Biochemist: The starting design is an antibody Fv, and its target is a TetR family transcriptional regulator from Streptococcus, possibly just one domain of it.

The target sequence is: MSYFEERFQQIYEKFLFSLKIYSYDSSRREACYQDCLGEMDSLFLRHDTHDLFAKKLLDCKNAFQRKVKKAYLGI

The starting Fv is: VH: EVQLQQSGAELVRPGASVKLSCKASGYTFTDSYMHWVKQTPVHGLEWIGAINPSRGTTVYNQKFKGKATLTADISSTTAYMELRSLTSEDSAVYFCISYNLESARNYWGQGTTLTVSS VL: DIVMTQSPSSLAVSAGEKVTLSCKSSQSFLESGGIGISVAWYQQKPGLSPTLLIYWNSNRASGVPDRFTGSGSGTDFTLTITSVQAEDLAVYYCKQAESPRTFGGGTKLEIK

Computed backbone of the complex, before any changes:
């Protein structure tokens, strides 16, 4: 679990930095958002998720997606 | 119960394309990733790539880029793999695999045999 | 790509015997945050799809008998079957889950 949490934080920080750079460009902001979600997908695609942690991983994924969406929308 | 029902055996000629299907049931299709694997006697199991059905995001083994195209249809809960420019090297059994976080299991389809005959 | 090399390619044993199947990787795997090593073992019985036996090196999948044990570290991984039974007739594959995922060539186990 701490591995996924650390990786999510790294992905999120990169995403926030990119949002600052492209604040006036809605097309590039959308690309940053999709890249962030793509990096999340890639993290999950690299690991077999069959174990007792599957619900924790799903909850962590959902919380991360909500956090990213809030930052993207400015709320 | 989770089930992955794959399309039936295919016999095709070299140079053609084929689109294999994998119908999923028994779980939330958009909460899992769908993977595809090729099996031959010579090379064993080879991972082709994966798709996130909810976003359509794909990741491919570099060996299969340009050969395989993965898509998904959420409304029919069906994943597809198109193989193009077929050669005898593409003759194999192809499996779809669901890595389902909600059920904490991975599930394999029954396999589709593709024969490319010149 | 990380190459997974399995040995032996095949073997035949009597029921009740202990067997150890080897899988060697071309690169070391790191343990990560208590998740474990991203190595898995699959069983494919004749005419059937593969099924998961062991995930993250040493964890048995649900419903897998405790006679199946995964272990290893670095580049050397093993699947041990402590009392082989007739229904264990299968090909056994190891897999690593780094990008891209790669499988070993398989070990065919026959029961005399």
């Amino acid at each position: 679990m701490s591995y996924f949490e650390e990786r999510f934080q790294q992905i999120y920080e990169k995403f926030l930095f990119s949002l600052k750079i492209y604040s006036y460009d809605s097309s590039r902001r959308e690309a940053c958002y999709q890249d962030c979600l793509g990096e999340m997908d890639s993290l999950f695609l690299r690991h077999d998720t069959h174990d007792l942690f599957a619900k924790k991983l799903l909850d962590c994924k959902n919380a991360f997606q909500r956090k990213v969406k809030k930052a993207y929308l400015g709320i | 119960e989770v089930q992955l029902q794959q399309s039936g055996a295919e016999l095709v000629r070299p140079g053609a394309s084929v689109k294999l299907s994998c119908k999923a049931s028994g779980y939330t299709f958009t909460d899992s990733y769908m993977h595809w694997v090729k099996q031959t006697p010579v090379h064993g199991l080879e991972w082709i790539g994966a798709i996130n059905p909810s976003r359509g995001t794909t990741v491919y083994n570099q060996k299969f880029k340009g050969k395989a195209t993965l898509t998904a249809d959420i409304s029919s809960t069906t994943a597809y793999m198109e193989l193009r420019s077929l050669t005898s090297e593409d003759s194999a059994v192809y499996f779809c695999i669901s890595y389902n976080l909600e059920s904490a299991r991975n599930y394999w389809g029954q396999g589709t045999t593709l024969t490319v005959s010149s | 790509d990380i190459v997974m090399t399995q040995s032996p390619s095949s073997l035949a044993v009597s029921a009740g015997e202990k067997v150890t199947l080897s899988c060697k990787s071309s690169q070391s795997f790191l343990e990560s945050g208590g998740i474990g090593i991203s190595v898995a073992w699959y069983q494919q019985k004749p005419g059937l799809s593969p099924t998961l036996l062991i995930y993250w090196n040493s964890n048995r999948a649900s419903g897998v008998p405790d006679r199946f044990t995964g272990s290893g570290s670095g580049t050397d991984f093993t699947l041990t079957i402590t009392s082989v039974q007739a229904e264990d007739l299968a090909v056994y594959y190891c897999k690593q889950a780094e990008s891209p995922r790669t499988f070993g060539g398989g070990t065919k186990l026959e029961i005399k």

How does it sit on the target?

Structural biologist: The prediction cannot place it with any confidence. Every structure and every effect on binding we discuss is a computational judgment of the interface, with nothing measured. Binder residues carry VH or VL, numbered sequentially along each chain, and the rest belong to the target. Each step is compared with the best design so far, the reference.

Biochemist: What does VL Ser32→Phe do in CDR-L1?

Structural biologist: With the pose unsettled, the serine has no assignable partner. The substitution ranks about the same, so the reference stays. Adding an aromatic ring leaves the placement uncertain.

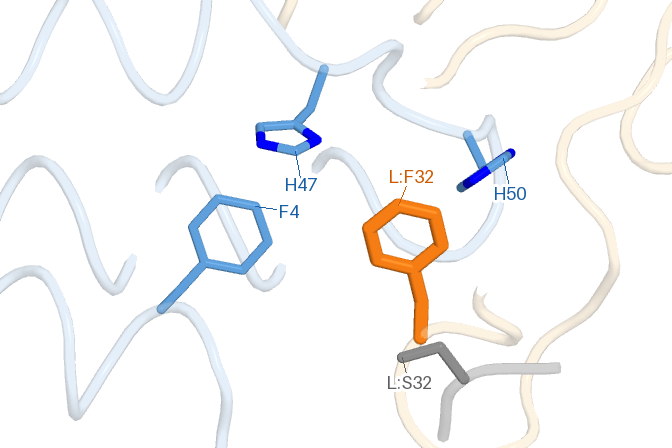
VL Ser32→Phe, with the old binder laid onto the new pose, shows the old side chain in gray, the new in orange, and target Phe4, His47 and His50 in blue. Only one of the repeated predictions is pictured each time, with dashes for its possible hydrogen bonds; the text goes by what most predictions agree on, which may be fewer bonds.

Biochemist: And VH Arg105→Thr, in CDR-H3?

Structural biologist: The arginine's contacts are likewise unknown. Predicted binding is essentially unchanged, and the substitution is dropped. Trading a long cation for a small polar group yields no reliable pose.

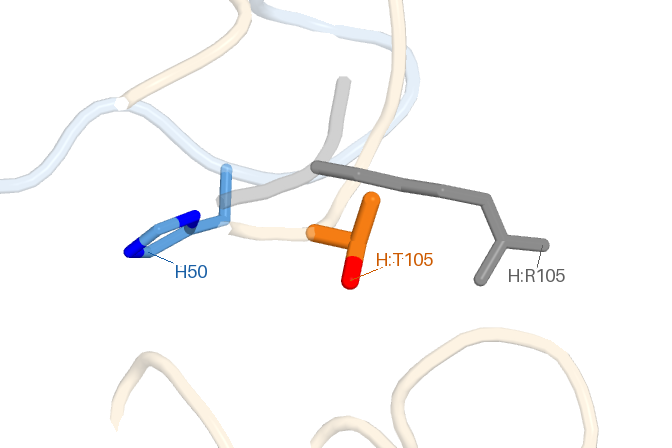
VH Arg105→Thr is shown with target His50.

Biochemist: What about VH Thr30→Ala in CDR-H1 together with VL Ile35→Gly in CDR-L1?

Structural biologist: Neither original residue has a defined contact. The pair ranks level with the reference and is not kept. Neither of the smaller replacements touches the target consistently.

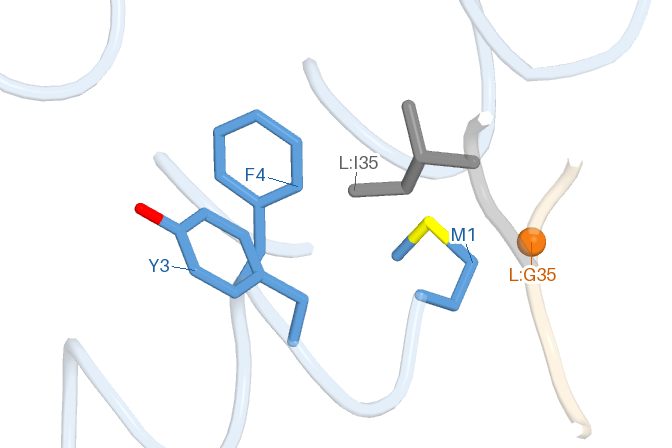
VL Ile35→Gly is shown with target Met1, Tyr3 and Phe4.

Biochemist: Suppose VL Ile35→Pro comes with VH Glu102→Gln in CDR-H3?

Structural biologist: Again the old contacts are undefined. The calculation has no real preference, so the reference stands. The proline rests on target Phe4 and the glutamine on Leu58, which shows that identifiable contacts need not improve the ranking.

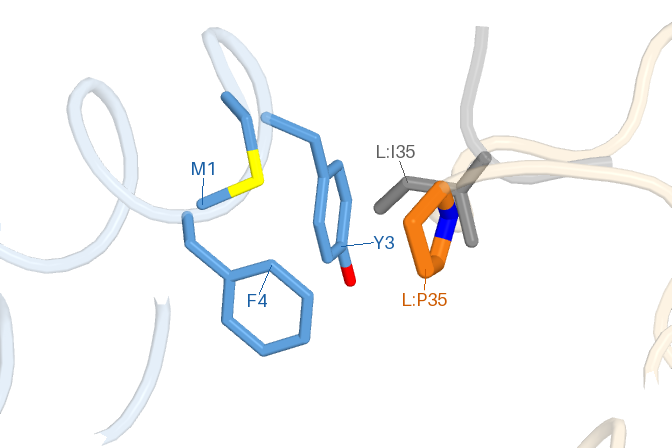
VL Ile35→Pro appears with target Met1, Tyr3 and Phe4.

Biochemist: How does VH Asn52→Asp fare in CDR-H2?

Structural biologist: The asparagine cannot be placed against the target. The substitution is predicted to weaken binding and is discarded. It adds negative charge with little change in shape, but the pose remains too uncertain to explain the loss.

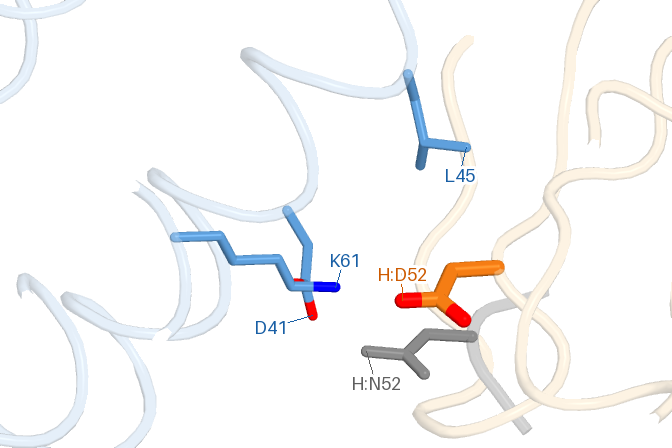
VH Asn52→Asp is shown with target Asp41, Leu45 and Lys61.

Biochemist: Back in CDR-H3, what about VH Arg105→Tyr?

Structural biologist: The arginine still has no known partner. Tyrosine ranks about even and is not adopted. It settles the pose no more than threonine does, suggesting that this side chain matters little in the starting design.

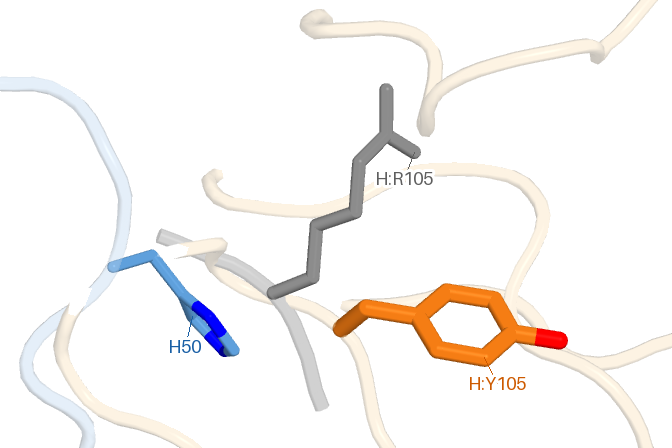
VH Arg105→Tyr appears with target His50.

Biochemist: And VH Arg55→Lys, in CDR-H2?

Structural biologist: This arginine has no dependable contacts either. Lysine is inferior by the score, so arginine stays. The charge is preserved, so perhaps the guanidinium group's reach or hydrogen bonding matters, though there is no trustworthy pose to confirm it.

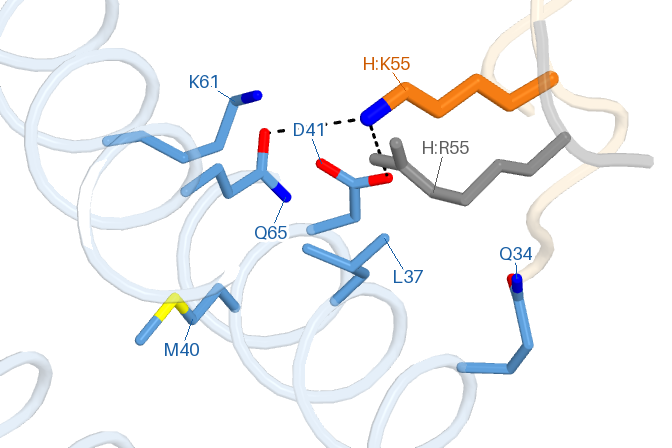
VH Arg55→Lys is shown with target residues including Leu37, Asp41, Lys61 and Gln65.

Biochemist: What happens with VL Ser38→Ala in CDR-L1?

Structural biologist: What the serine touches is unresolved. The ranking hardly moves, and the reference is retained. Removing the hydroxyl does nothing to clarify where the Fv sits.

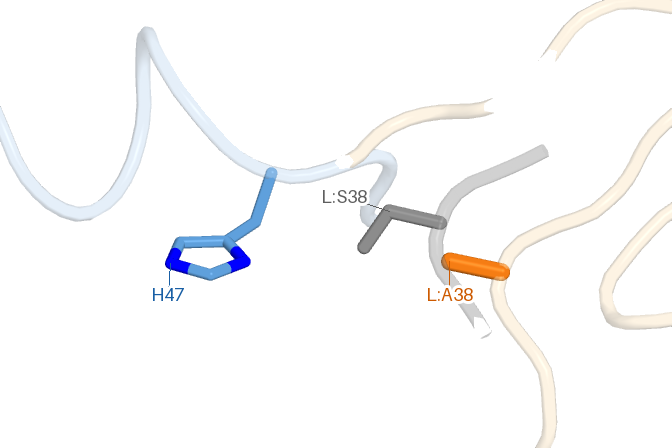
VL Ser38→Ala is shown with target His47.

Biochemist: And VL Gly33→Ser, in the same loop?

Structural biologist: The glycine has no assignable contact. The calculation is indifferent, so glycine remains. With a small polar side chain here, the pose is still in doubt.

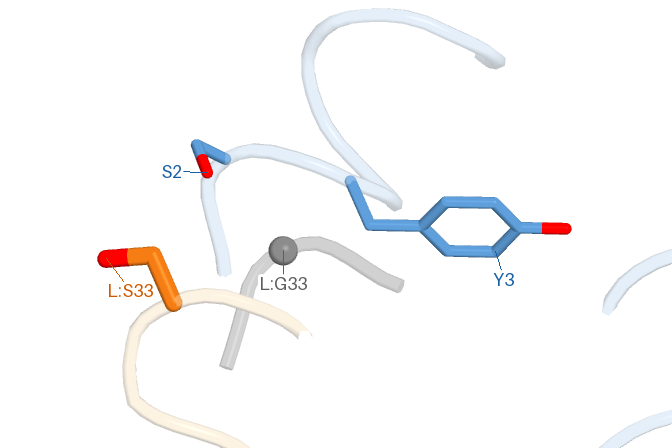
VL Gly33→Ser appears with target Ser2 and Tyr3.

Biochemist: The next step pairs framework VL Tyr55→His with VL Ala97→Ser in CDR-L3. What follows?

Structural biologist: Neither old residue has a reliable placement. The pair is predicted to strengthen binding and becomes the reference. The histidine lies against target Asp51, while the serine makes a backbone hydrogen bond with His47 and another hydrogen bond to Asp48. Both can donate hydrogen bonds, which plausibly suits this acidic loop and helix start, but this step cannot divide the credit.

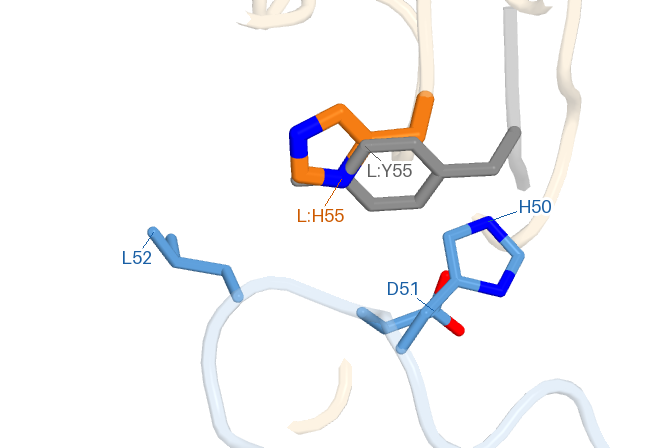
VL Tyr55→His is shown with target His50, Asp51 and Leu52.

Biochemist: From there, what about VH Asn106→Glu in CDR-H3 with VL Arg101→Asp in CDR-L3?

Structural biologist: The asparagine has no persistent contact. The arginine hydrogen bonds to the backbone of target Leu45 and Arg46, lies against Arg46 and His47, and forms a salt bridge with Asp48. The pair ranks far lower and is rejected. The pose becomes uncertain again. Losing the arginine's network and adding two acids to a binder facing Asp48 is a likely cause, although neither substitution is tested alone.

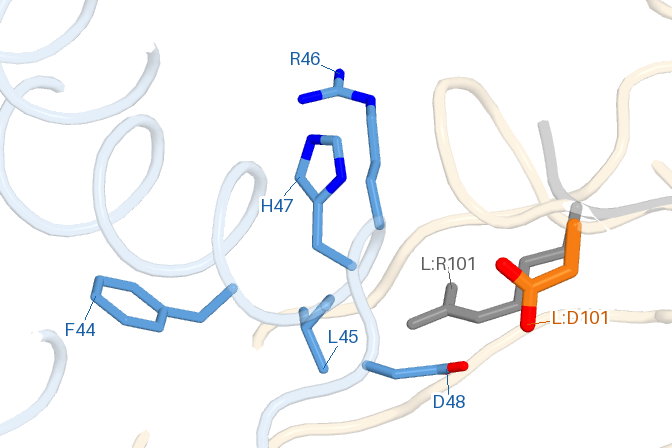
VL Arg101→Asp, with the variant laid onto the earlier design's pose, is shown with target Phe44 through Asp48.

Biochemist: What does VL Ser99→Asp do in CDR-L3?

Structural biologist: The serine hydrogen bonds to target Arg46. Aspartate is favored by the calculation and carried forward. It packs against Arg46 and forms a salt bridge, so the gain probably comes from giving that cation a charged partner. Elsewhere, VL Trp56 gains packing on Thr49 and a hydrogen bond to its backbone, while hydrogen bonds from VH Tyr33 to Lys61 and VL Ser97 to Asp48 disappear.

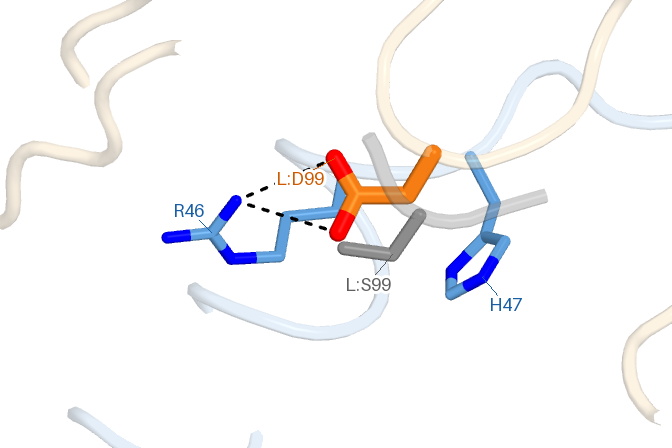
VL Ser99→Asp is shown with target Arg46 and His47.

Biochemist: And VH Asn106→Arg, in CDR-H3?

Structural biologist: The asparagine still makes no steady contact. Arginine ranks higher and joins the reference. It forms a salt bridge with target Asp48, presumably because it has the length and charge that asparagine lacks. VH Arg55 also gains a hydrogen bond to Gln65, and VH Leu101 settles against Leu58.

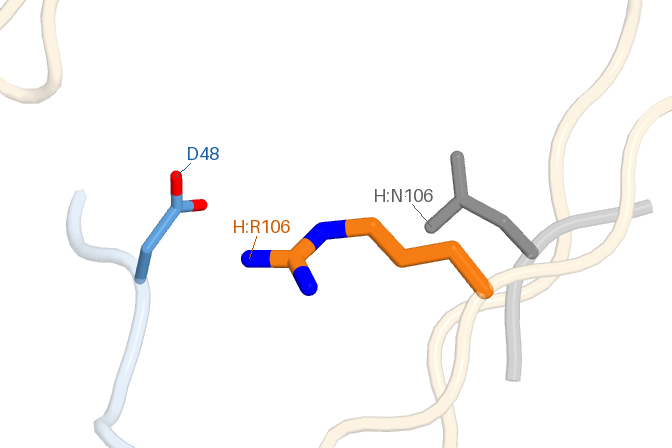
VH Asn106→Arg appears with target Asp48.

Biochemist: What if VL His55→Tyr restores the original framework residue?

Structural biologist: The histidine sits against target Asp51. The reversal is disfavored by the calculation, so histidine stays. Tyrosine contacts His50 instead, VH Ala50 picks up Leu45, and VH Leu101 loses Leu58. This isolates a contribution from the histidine in the current design, perhaps because its smaller, polar ring fits better beside Asp51.

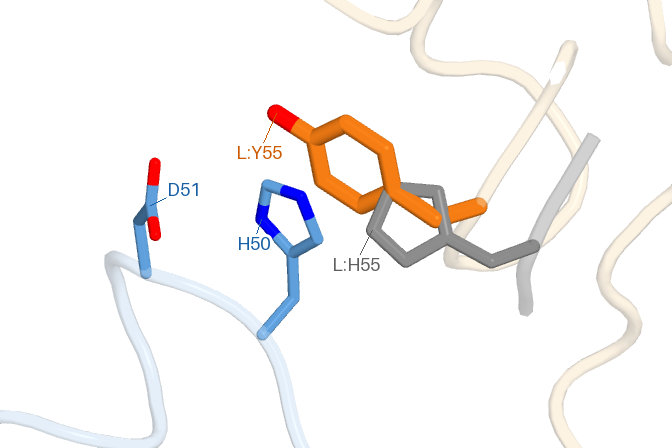
VL His55→Tyr is shown with target His50 and Asp51.

Biochemist: How about VL Gly33→Asp in CDR-L1?

Structural biologist: The glycine has no lasting contact with the target. Aspartate is predicted to weaken binding greatly and is dropped. It only grazes target Ser2, but contacts shift elsewhere. Hydrogen bonds from VH Arg55 to Gln65 and VH Tyr99 to the Thr49 backbone vanish, and VH Lys65 approaches the similarly charged Arg46. Apparently it is not enough that VH Arg55 leaves the like charge of Lys61, VH Leu101 meets Phe44 and VL Ile35 meets Phe53. Serine here is neutral in the starting design, so aspartate's charge or size may be what disturbs the fit.

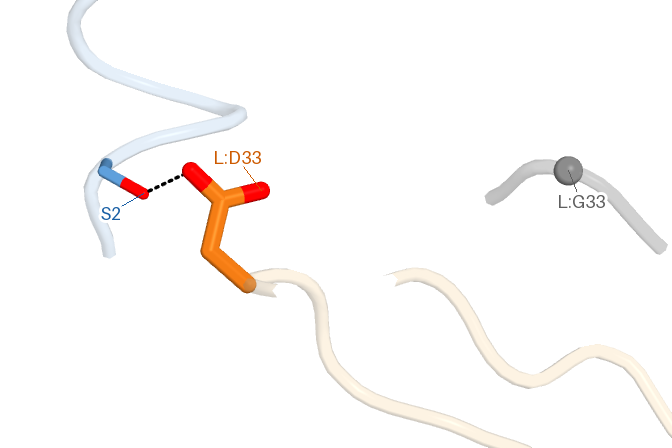
VL Gly33→Asp, with the old binder laid onto the new pose, is shown with target Ser2.

Biochemist: What comes of VH Tyr33→Trp in CDR-H1 with VH Ser103→Leu in CDR-H3?

Structural biologist: The tyrosine rests on target Phe44 and Leu45, and the serine just brushes Asp51 and Ala54. The pair is far inferior by the score, leaving the reference in place. No reliable pose survives. Both replacements are bulkier and may crowd the interface, but either could be responsible.

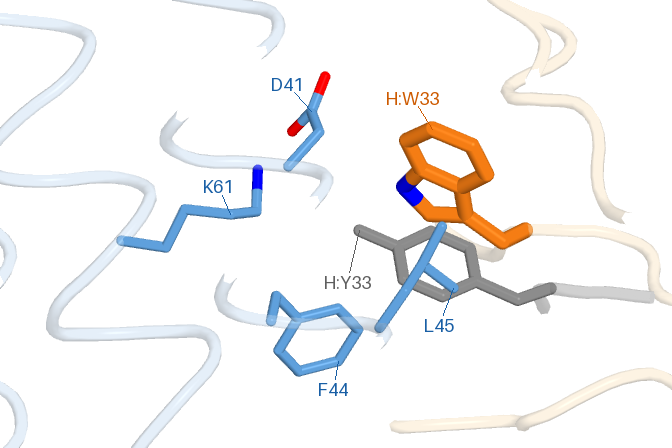
VH Tyr33→Trp appears with target Asp41, Phe44, Leu45 and Lys61.

Biochemist: And VH Thr57→Ile, in CDR-H2?

Structural biologist: The threonine hydrogen bonds to target Asp41 and packs against it and Leu45. Isoleucine ranks lower and is not kept. It retains that packing and reaches Gly38, but has no hydroxyl for Asp41, which is a likely cost. VH Arg55 also loses its bond to Gln65, VL Arg101 loses its salt bridge with Asp48, and VH Lys65 nears Arg46. New contacts from VH Leu101 to Phe44 and VH Arg106 to the Thr49 backbone do not seem to compensate.

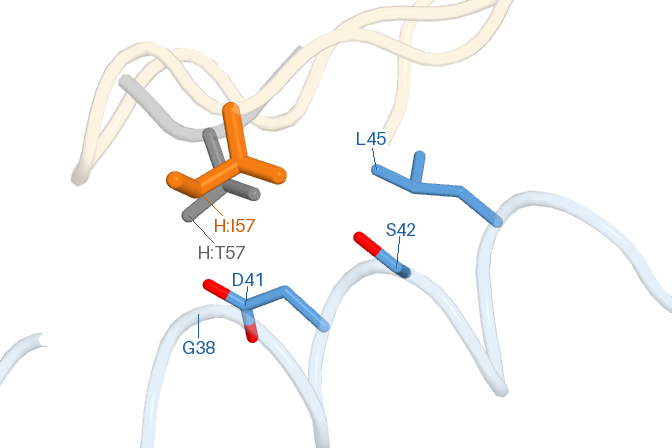
VH Thr57→Ile is shown with target Gly38, Asp41, Ser42 and Leu45.

Biochemist: What about VL Val39→Leu in CDR-L1 with VL Pro100→Leu in CDR-L3?

Structural biologist: Neither old residue touches the target consistently. The pair is superior by the score and becomes the reference. VL Leu39 makes no steady contact either, whereas VL Leu100 packs against target Arg46 and pairs with it through a backbone-to-backbone hydrogen bond. Replacing proline frees a backbone NH, which may help, although the two substitutions are not separated. VL Glu98 and VL Arg101 gain backbone hydrogen bonds with His47, and VH Asn52 gains packing on Asp41, while VL Asp99 loses its packing on Arg46.

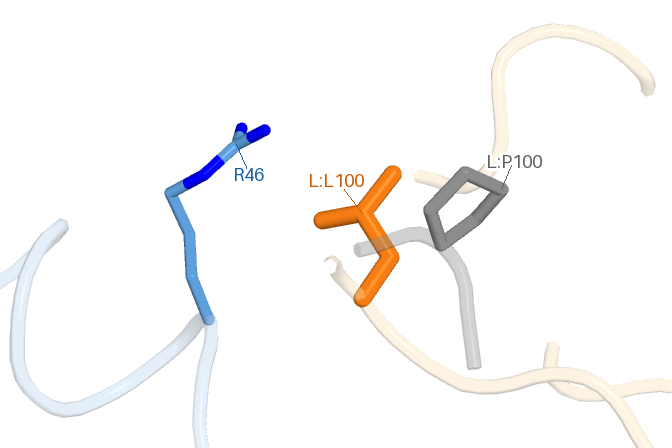
VL Pro100→Leu is shown with target Arg46.

Biochemist: Which design is best overall?

Structural biologist: That reference, carrying VH Asn106→Arg and the VL substitutions Val39→Leu, Tyr55→His, Ala97→Ser, Ser99→Asp and Pro100→Leu. It ranks far higher than the start, and its interface is predicted with confidence.

Its sequence is: VH: EVQLQQSGAELVRPGASVKLSCKASGYTFTDSYMHWVKQTPVHGLEWIGAINPSRGTTVYNQKFKGKATLTADISSTTAYMELRSLTSEDSAVYFCISYNLESARRYWGQGTTLTVSS VL: DIVMTQSPSSLAVSAGEKVTLSCKSSQSFLESGGIGISLAWYQQKPGLSPTLLIHWNSNRASGVPDRFTGSGSGTDFTLTITSVQAEDLAVYYCKQSEDLRTFGGGTKLEIK

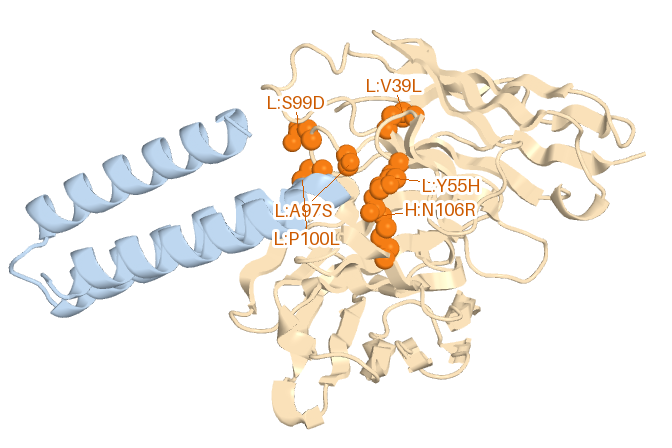
The whole final complex shows the target in pale blue and the binder in pale orange, with side chains that differ from the start as orange spheres.

Biochemist: So what does this target want from a binder?

Structural biologist: The predictions favor matched charges and hydrogen bonds along target Arg46 through Asp51. Asp48 takes salt bridges from VH Arg106, VL Lys95 and VL Arg101, plus a hydrogen bond from VL Ser97 in the final model. Arg46 prefers an acid at VL position 99 and pairs with the backbone of VL Leu100. Beside Asp51, histidine is favored over tyrosine at VL position 55, while VH Tyr99 and VL Trp56 lay aromatic side chains along the loop.

On the flanking helices, Asp41 is met by the polar groups of VH Asn52, VH Arg55 and VH Thr57. Hydrophobic packing comes from VH Tyr33 on Phe44 and Leu45, VH Val59 on Leu45, VH Leu101 on Leu58, and VL Ile35 on Tyr3 and Phe4, though these contacts are not individually tested.

The predictions disfavor aspartate at VH position 52 or VL position 33, lysine at VH position 55, and isoleucine at VH position 57. They also disfavor acids introduced together at VH position 106 and VL position 101, and the bulky pair at VH positions 33 and 103. Above all, they favor positive side chains around Asp48, a negative one beside Arg46, and hydrogen bond donors facing Asp41.